Researcher: A phenylalanine sits just before a tyrosine and two glycines in our target, a sigma factor-like helix-turn-helix DNA-binding protein from Lentzea, possibly just one domain of it. The binder is a nanobody, and both chains are numbered sequentially.

Target: MTTRGTRTPGAGLVADALSALEPEHRVVVVRAFYGGESVTELSAALGLSRAVVKFRLHLGLHAFRKALQENGVMES

Starting nanobody: EVQLVESGGGLVQTGDSLRLSCAASGSFNEFQQFAWFRQAPGKQRELVARVVPFIPPEYADFAKVRFTISRDTAKQTVYLQMSSLRPEDTAVYYCAVLRSRKFYWGQGTQVTVSS

A model of the two together, with the target as the first chain:
């Protein structure tokens, strides 16, 4: 029984969409949505206010959804 | 704290459909990822599907066509609708929530698919 060869769903297309984000937006999106870190945890880890983290998540989410649409993962 | 309780498993036949439910309780942030994983005897636990707010669900290749994950926010319940079940889908299915870089699991519900 092998554990390799199993892929997460849409990993290539999701990874491409994430790579399209500006670095400061990508880091908060990845850590919040795919790392399960709270705004408070991100604020402490990145040395940013909670307000800045929330703002970057908002902009990052918008950009991420747009990139997913362009990659055909989401309907426009 | 967060608690996850899975239900809906059972013994079914090849080709049957089955809906798993996960009752979630506790405090959740607005970005909370929920997932279904499964573990067959002698195998590693593997992702079936994940739901993340505001974006489409993601599926393992084996689940893309036959399974659907959904969330009822009003009931704080996560579902896995499984169709066209096969013997290789036999496993314990776990509901999970991702927090602080770790998945937290329910107790699991057994799904057994006979030929």
């Amino acid at each position: 029984m092998t554990t390799r060869g199993t892929r997460t769903p849409g990993a290539g297309l999701v990874a491409d969409a994430l790579s399209a984000l500006e670095p400061e937006h990508r880091v908060v999106v990845v850590r919040a949505f795919y790392g399960g870190e709270s705004v408070t945890e991100l604020s402490a880890a990145l040395g940013l206010s909670r307000a800045v983290v929330k703002f970057r998540l908002h902009l990052g989410l918008h950009a991420f959804r747009k990139a997913l649409q362009e990659n055909g993962v989401m309907e426009s | 704290e967060v608690q996850l309780v899975e239900s809906g498993g059972g013994l079914v036949q090849t080709g049957d459909s089955l809906r798993l439910s996960c009752a979630a309780s506790g405090s959740f942030n607005e970005f909370q990822q929920f997932a279904w994983f499964r573990q067959a005897p002698g195998k590693q636990r593997e992702l079936v599907a994940r739901v993340v707010p505001f974006i489409p669900p993601e599926y393992a290749d084996f689940a893309k066509v036959r399974f659907t994950i959904s969330r009822d926010t009003a009931k704080q319940t996560v579902y896995l609708q499984m169709s066209s079940l096969r013997p290789e889908d036999t496993a314990v299915y776990y509901c999970a929530v991702l927090r602080s870089r770790k998945f937290y699991w329910g107790q699991g519900t057994q799904v057994t698919v006979s030929s």

Modeller: That phenylalanine is target F33. All structures and binding outcomes here are computational estimates, and none has been measured. Each mutant is built on the current lead and compared with it.

Researcher: In the binder's CDR2, I55 lies against target F64 and L68, and P56 against target V73 and M74. Is I55F/P56S favourable?

Modeller: No, it is predicted to be very unfavourable. No reliable pose emerges. Added bulk at 55 or the loss of proline's rigidity could be responsible.

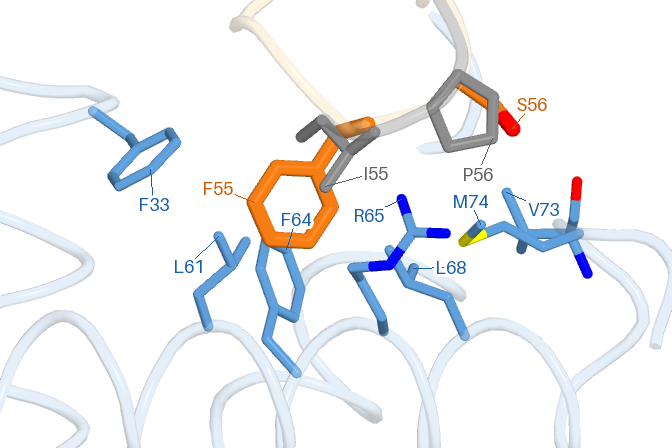
I55F/P56S laid onto the earlier pose near target F64, L68, V73 and M74, with old side chains gray, new ones orange and target residues blue. Only one of the repeated predictions is pictured each time, with dashes for its possible hydrogen bonds; some don't hold up in repeat predictions, and the text doesn't count them.

Researcher: Binder F54 touches target F33 and L61, and its backbone hydrogen-bonds to R65. Binder Y59 grazes target T8. Say we engineer F54P/Y59H: gain, loss or no change?

Modeller: A large predicted loss, with no dependable placement. Proline removes an aromatic ring and restricts the backbone, making it the likelier culprit.

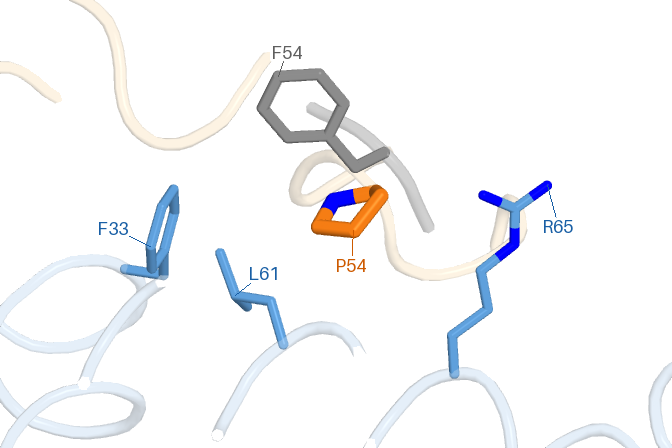
F54P with target F33, L61 and R65.

Researcher: Binder P53 only brushes target F33. Is P53G tolerated?

Modeller: Yes, and predicted affinity improves, making this the current lead. Glycine still hardly touches F33, but the pose shifts. Binder F31 gains target L61, V52 gains Y34 and F54 gains F64, while F54's hydrogen bond and I55's contact with L68 go. A freer backbone probably lets the neighbours settle better.

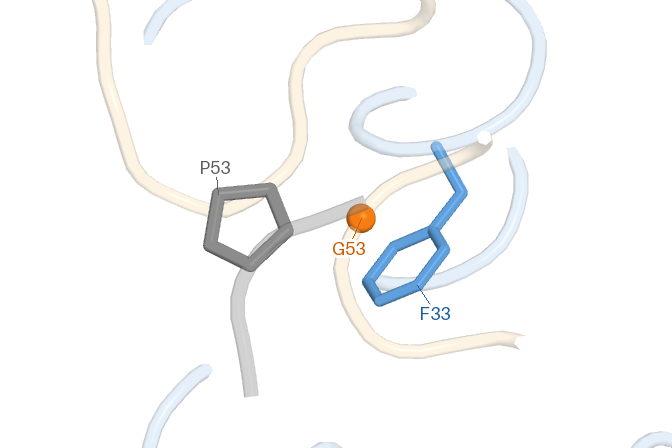
P53G beside target F33.

Researcher: F31, in CDR1, now contacts target A32, F33, L57 and L61. Binder F54 meets target F33, L61, F64, R65, L68 and M74. Would F31I/F54N bind weaker or stronger?

Modeller: Much weaker, most likely, as no convincing complex forms. Small, polar asparagine seems ill suited to that largely hydrophobic patch, though I31 may contribute.

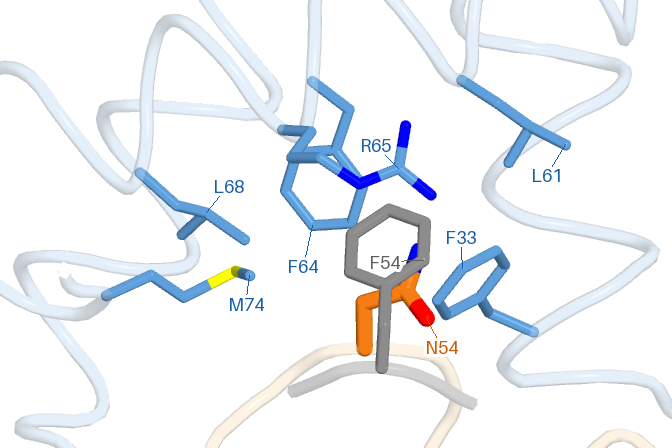
F54N laid onto the earlier pose among target F33, L61, F64, R65, L68 and M74.

Researcher: Binder P57 skims target P9. In CDR3, R101 makes a salt bridge with target E37 and a backbone hydrogen bond with G35, near the like charge of R31. Is P57I/R101Y a gain or a loss?

Modeller: Seemingly a heavy loss in predicted binding. I57 reaches target V14 and Y34, and Y101 keeps the backbone bond, but a hydrogen bond to E37 replaces the salt bridge. The pose moves, taking binder F54 off target F33 and L61. Either change could outweigh the new contacts.

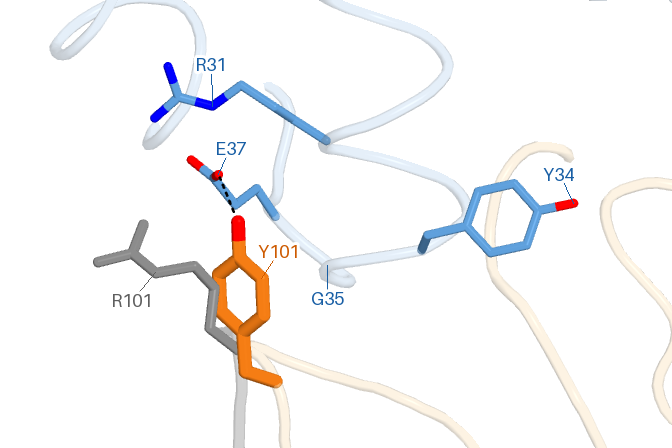
R101Y with target R31, Y34, G35 and E37.

Researcher: Binder F31 and F54 both lean on target F33 and L61. What's the verdict on F31W/F54Y?

Modeller: Favourable: predicted binding improves, and this becomes the current lead. Both rings keep their partners, and Y54 adds hydrogen bonds to the backbone of target L61 and R65. Preserved aromatic packing may be what matters, but neither replacement can take sole credit.

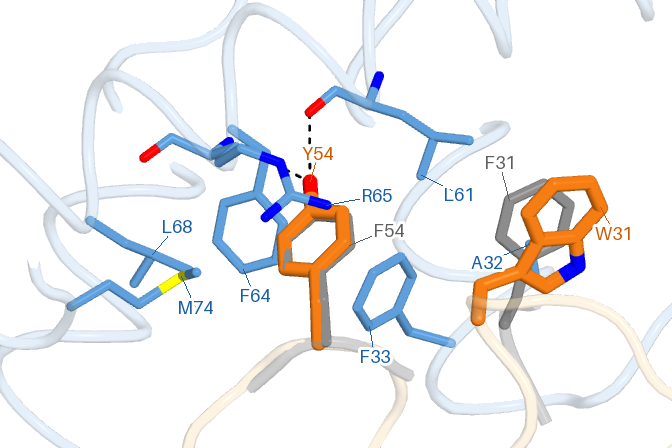
F31W/F54Y with target A32, F33, L61, F64 and R65.

Researcher: Binder I55 now rests on target V14, F33 and F64. Is I55Y a favourable change?

Modeller: No, it is strongly unfavourable in the model. Tyrosine leaves V14 and reaches target R65, L68 and M74. As the pose shifts, binder W31 loses target L61, V52 loses Y34 and Y54 loses F33. The ring apparently takes room its neighbours need.

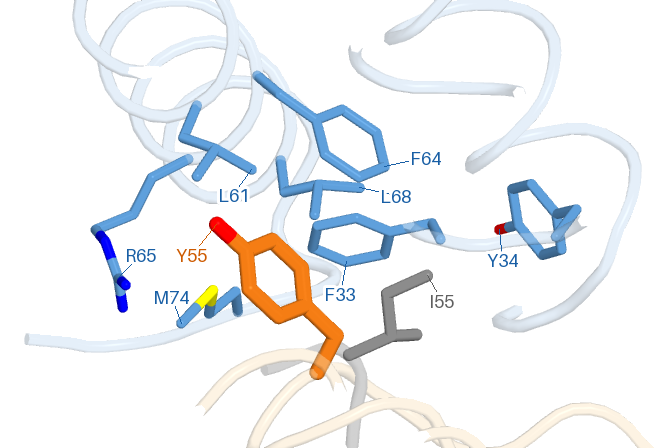
I55Y with target F33, F64, R65, L68 and M74.

Researcher: The binder's Q33, in CDR1, hydrogen-bonds to the backbone of the target's F33. Gain or loss with Q33W?

Modeller: A large predicted loss, leaving no trustworthy pose. Tryptophan is probably too bulky to reproduce glutamine's polar contact.

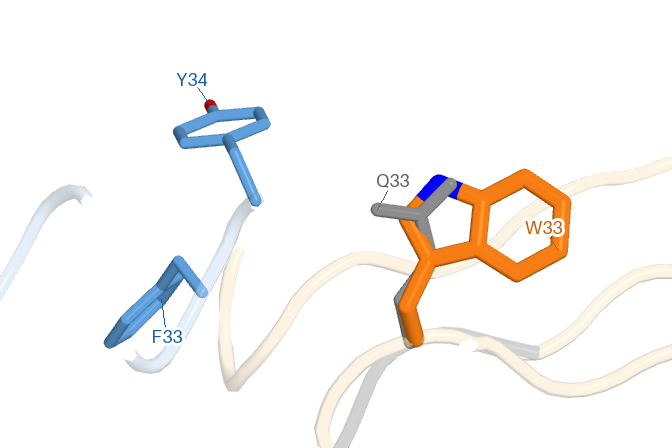
Q33W laid onto the earlier pose beside target F33 and Y34.

Researcher: Binder G53 grazes target F33, while S100 hydrogen-bonds to target E41 and, backbone to backbone, to G36. Is G53R/S100L tolerated?

Modeller: No, predicted affinity falls sharply and the binder finds no clear placement. Leucine lacks serine's hydroxyl, and arginine may crowd the CDR2 loop; the two effects can't be separated.

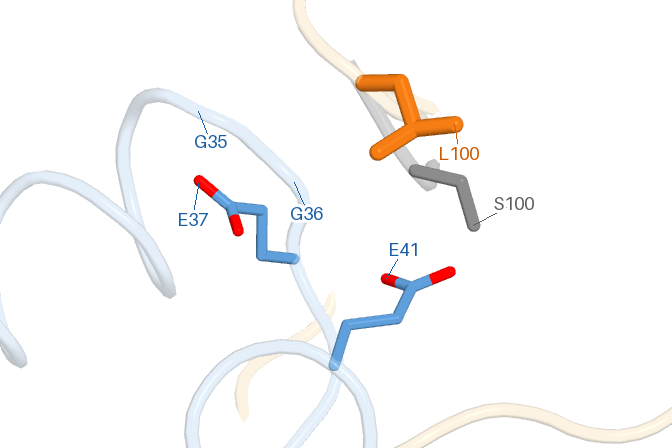
S100L with target G35, G36, E37 and E41.

Researcher: Binder W31 covers target A32, F33, L57 and L61, and Y54 has its packing and hydrogen bonds. Would W31V/Y54F be weaker or stronger?

Modeller: Stronger, by prediction, so it is now the current lead. F54 keeps all the packing partners without the hydrogen bonds, and V31 makes no consistent contact. The contacts don't explain the gain. Still, this differs from the earlier P53G lead only by F31V, suggesting that position 31 needs no ring.

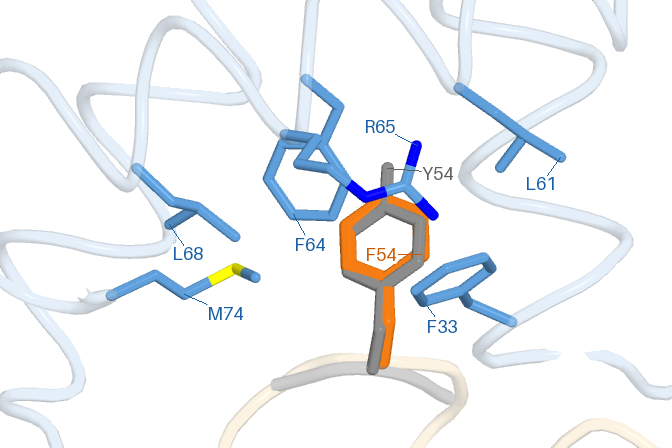
Y54F among target F33, L61, F64, R65, L68 and M74.

Researcher: Binder F54 again spans that patch, from target F33 across to M74. Is F54L a gain or a loss?

Modeller: A steep predicted loss. Leucine holds only F33 and R65, and binder R101 stops packing against target E37. Hydrophobicity alone seems insufficient without a ring's breadth.

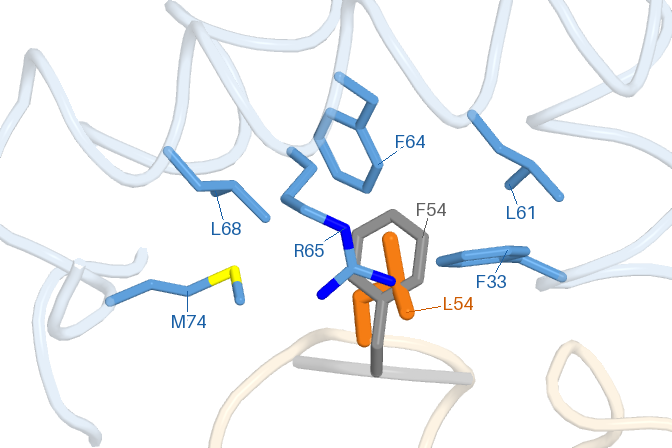
F54L with target F33, L61, F64, R65, L68 and M74.

Researcher: Binder G53 skims target F33, and I55 sits against target P9, V14, F33 and F64. Your verdict on G53S/I55L?

Modeller: Unfavourable, with far weaker predicted binding. S53 packs against F33, and L55 trades P9 and V14 for L68. Binder V52 loses target Y34, and P56 loses M74. Even modest shape changes seem to unsettle this loop.

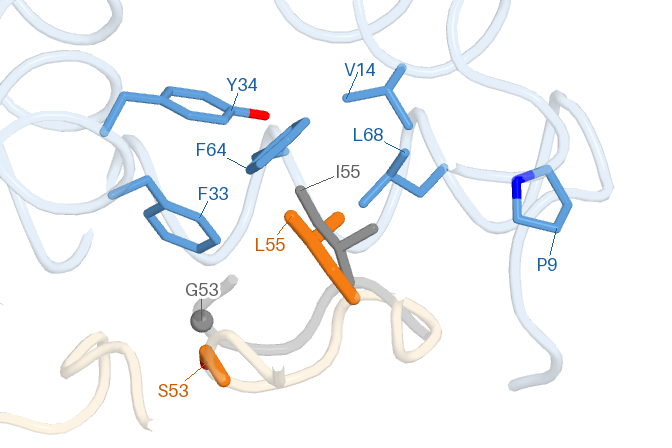
G53S/I55L with target P9, V14, F33, F64 and L68.

Researcher: Is G53P favourable, restoring the binder's original residue where glycine just brushes target F33?

Modeller: No, it is predicted to be much worse, with no credible pose. That supports the inference that the loop needs glycine's backbone freedom.

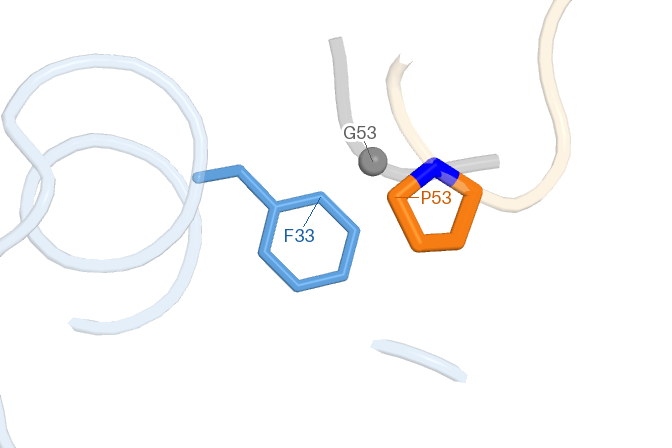
G53P beside target F33.

Researcher: Binder Y59 now has no regular contact, and G53 only its light touch on target F33. Say we make G53K/Y59H: gain or loss?

Modeller: A large modelled loss. K53 hardly touches F33, and H59 makes no lasting contact. The pose shifts, and binder F54 gains a backbone hydrogen bond to target R65 but stops packing against F64, R65 and L68. Losing glycine is a plausible cause, though it isn't isolated.

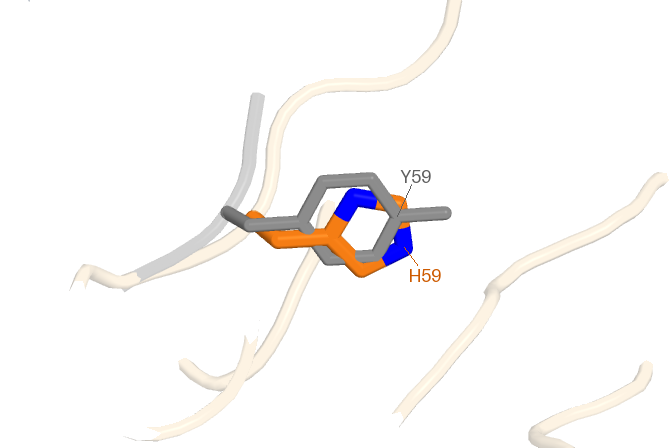
Y59H, with the old binder laid onto the new pose and no target residue close enough to draw.

Researcher: Binder F54 fills its hydrophobic patch, and R101 pairs with target E37. Is F54L/R101G tolerated?

Modeller: No, much of the predicted affinity is lost, and the pose is uncertain. Glycine cannot form the salt bridge, but F54L is already costly alone, so this says little about position 101.

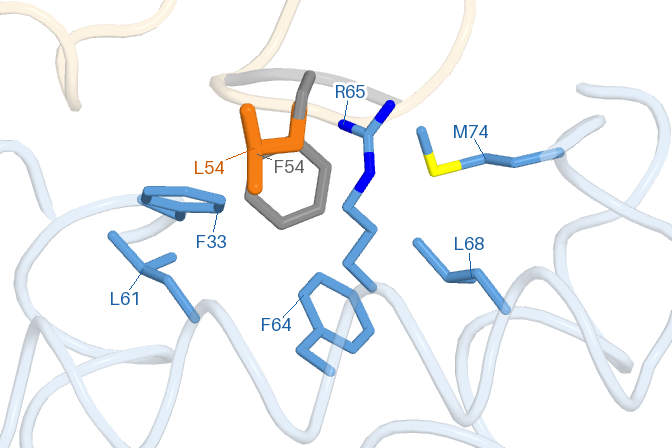
F54L amid target F33, L61, F64, R65, L68 and M74.

Researcher: Binder P56 touches target P9, V73 and M74, near F54's patch. Would F54E/P56L bind weaker or stronger?

Modeller: Far weaker, most likely. E54 makes no stable contact, and L56 moves onto target V14, F64 and L68. In the shifted pose, binder I55 loses target V14 and F33, and L98 loses Y34. A carboxylate probably suits the hydrophobic patch poorly, even with target R65 there.

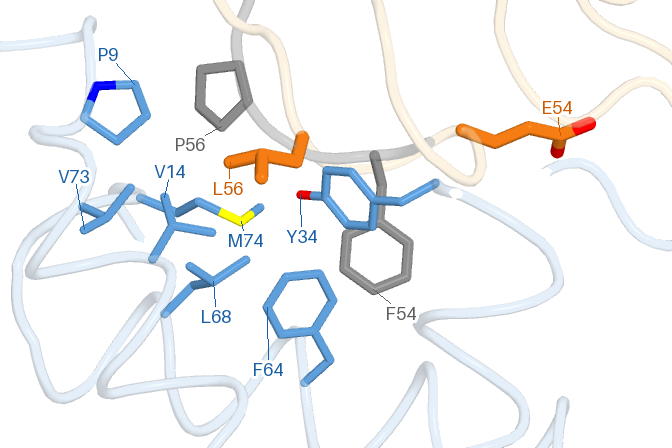
F54E/P56L with target P9, V14, F64, L68, V73 and M74.

Researcher: In CDR3, L98 lies across target Y34, G35 and G36, while binder P56 holds target P9, V73 and M74. Is P56M/L98A a gain or a loss?

Modeller: A major predicted loss. M56 leaves P9 but gains target E75 and a backbone hydrogen bond with V73. A98 scarcely reaches leucine's partners, and binder R101 no longer packs against G35. The new contacts may not repay the thinner CDR3 packing.

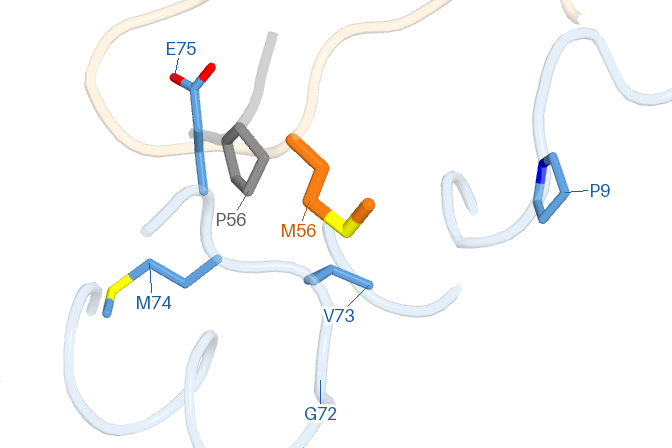
P56M with target P9, V73, M74 and E75.

Researcher: Binder E30 has no steady partner, whereas F54 has its usual patch around target L61 and F64. What's the verdict on E30D/F54L?

Modeller: Very unfavourable for predicted binding, with no settled pose. Losing the ring could account for it, so E30D's own effect stays unknown.

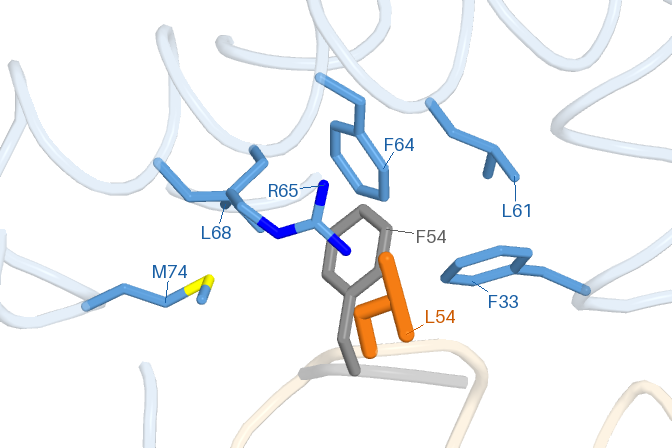
F54L laid onto the earlier pose near target F33, L61, F64 and R65.

Researcher: Binder Q32, in CDR1, has no persistent target contact. Is Q32K favourable?

Modeller: No, predicted binding is far poorer. Lysine packs against target F33, while binder I55 loses both F33 and V14. The new contact may come at CDR2's expense.

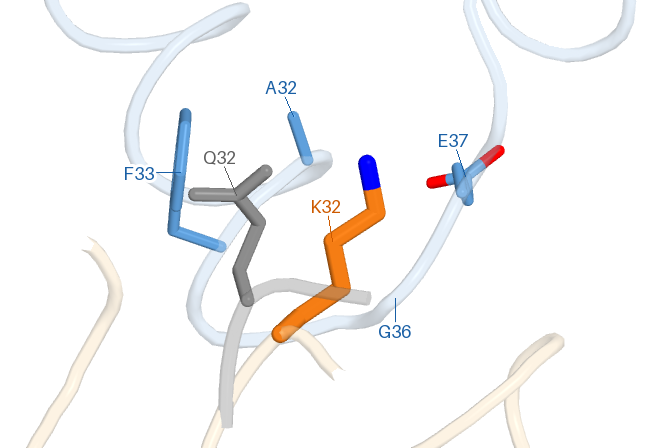
Q32K with target A32, F33, G36 and E37.

Researcher: Which design comes out best?

Modeller: The current lead, carrying F31V/P53G relative to the start. It has a confidently modelled interface and is predicted to bind far better than the starting nanobody.

Final nanobody: EVQLVESGGGLVQTGDSLRLSCAASGSFNEVQQFAWFRQAPGKQRELVARVVGFIPPEYADFAKVRFTISRDTAKQTVYLQMSSLRPEDTAVYYCAVLRSRKFYWGQGTQVTVSS

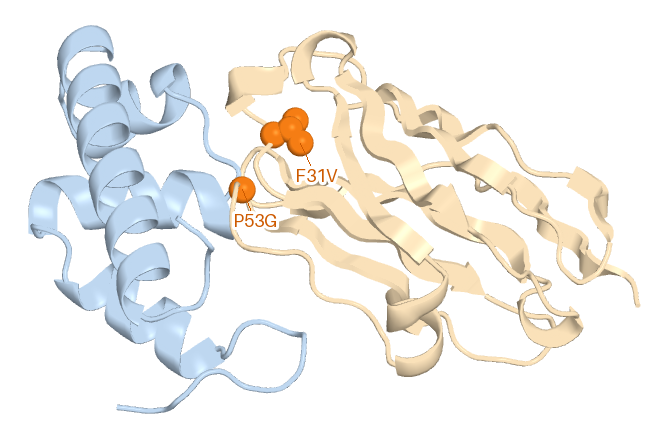
The final complex, with the target pale blue, the binder pale orange and side chains differing from the start as orange spheres.

Researcher: So what does this target want from a binder?

Modeller: The predictions favour hydrophobic CDR2 packing around target F33 and F64: an aromatic ring at binder 54, flanked by flexible G53 and branched I55, with V52 on target Y34 and P56 on V73 and M74. Valine serves at binder 31, and glutamine is preferred at 32 and 33.

They also favour keeping CDR3's L98 over target Y34 to G36, S100 hydrogen-bonded to target E41 and R101 paired with E37, though those positions change only in double mutants.

Avoid proline at binder 53, nonaromatic residues at 54, rings at 55, lysine at 32 and tryptophan at 33. A new contact tends not to help when it displaces the existing CDR2 packing.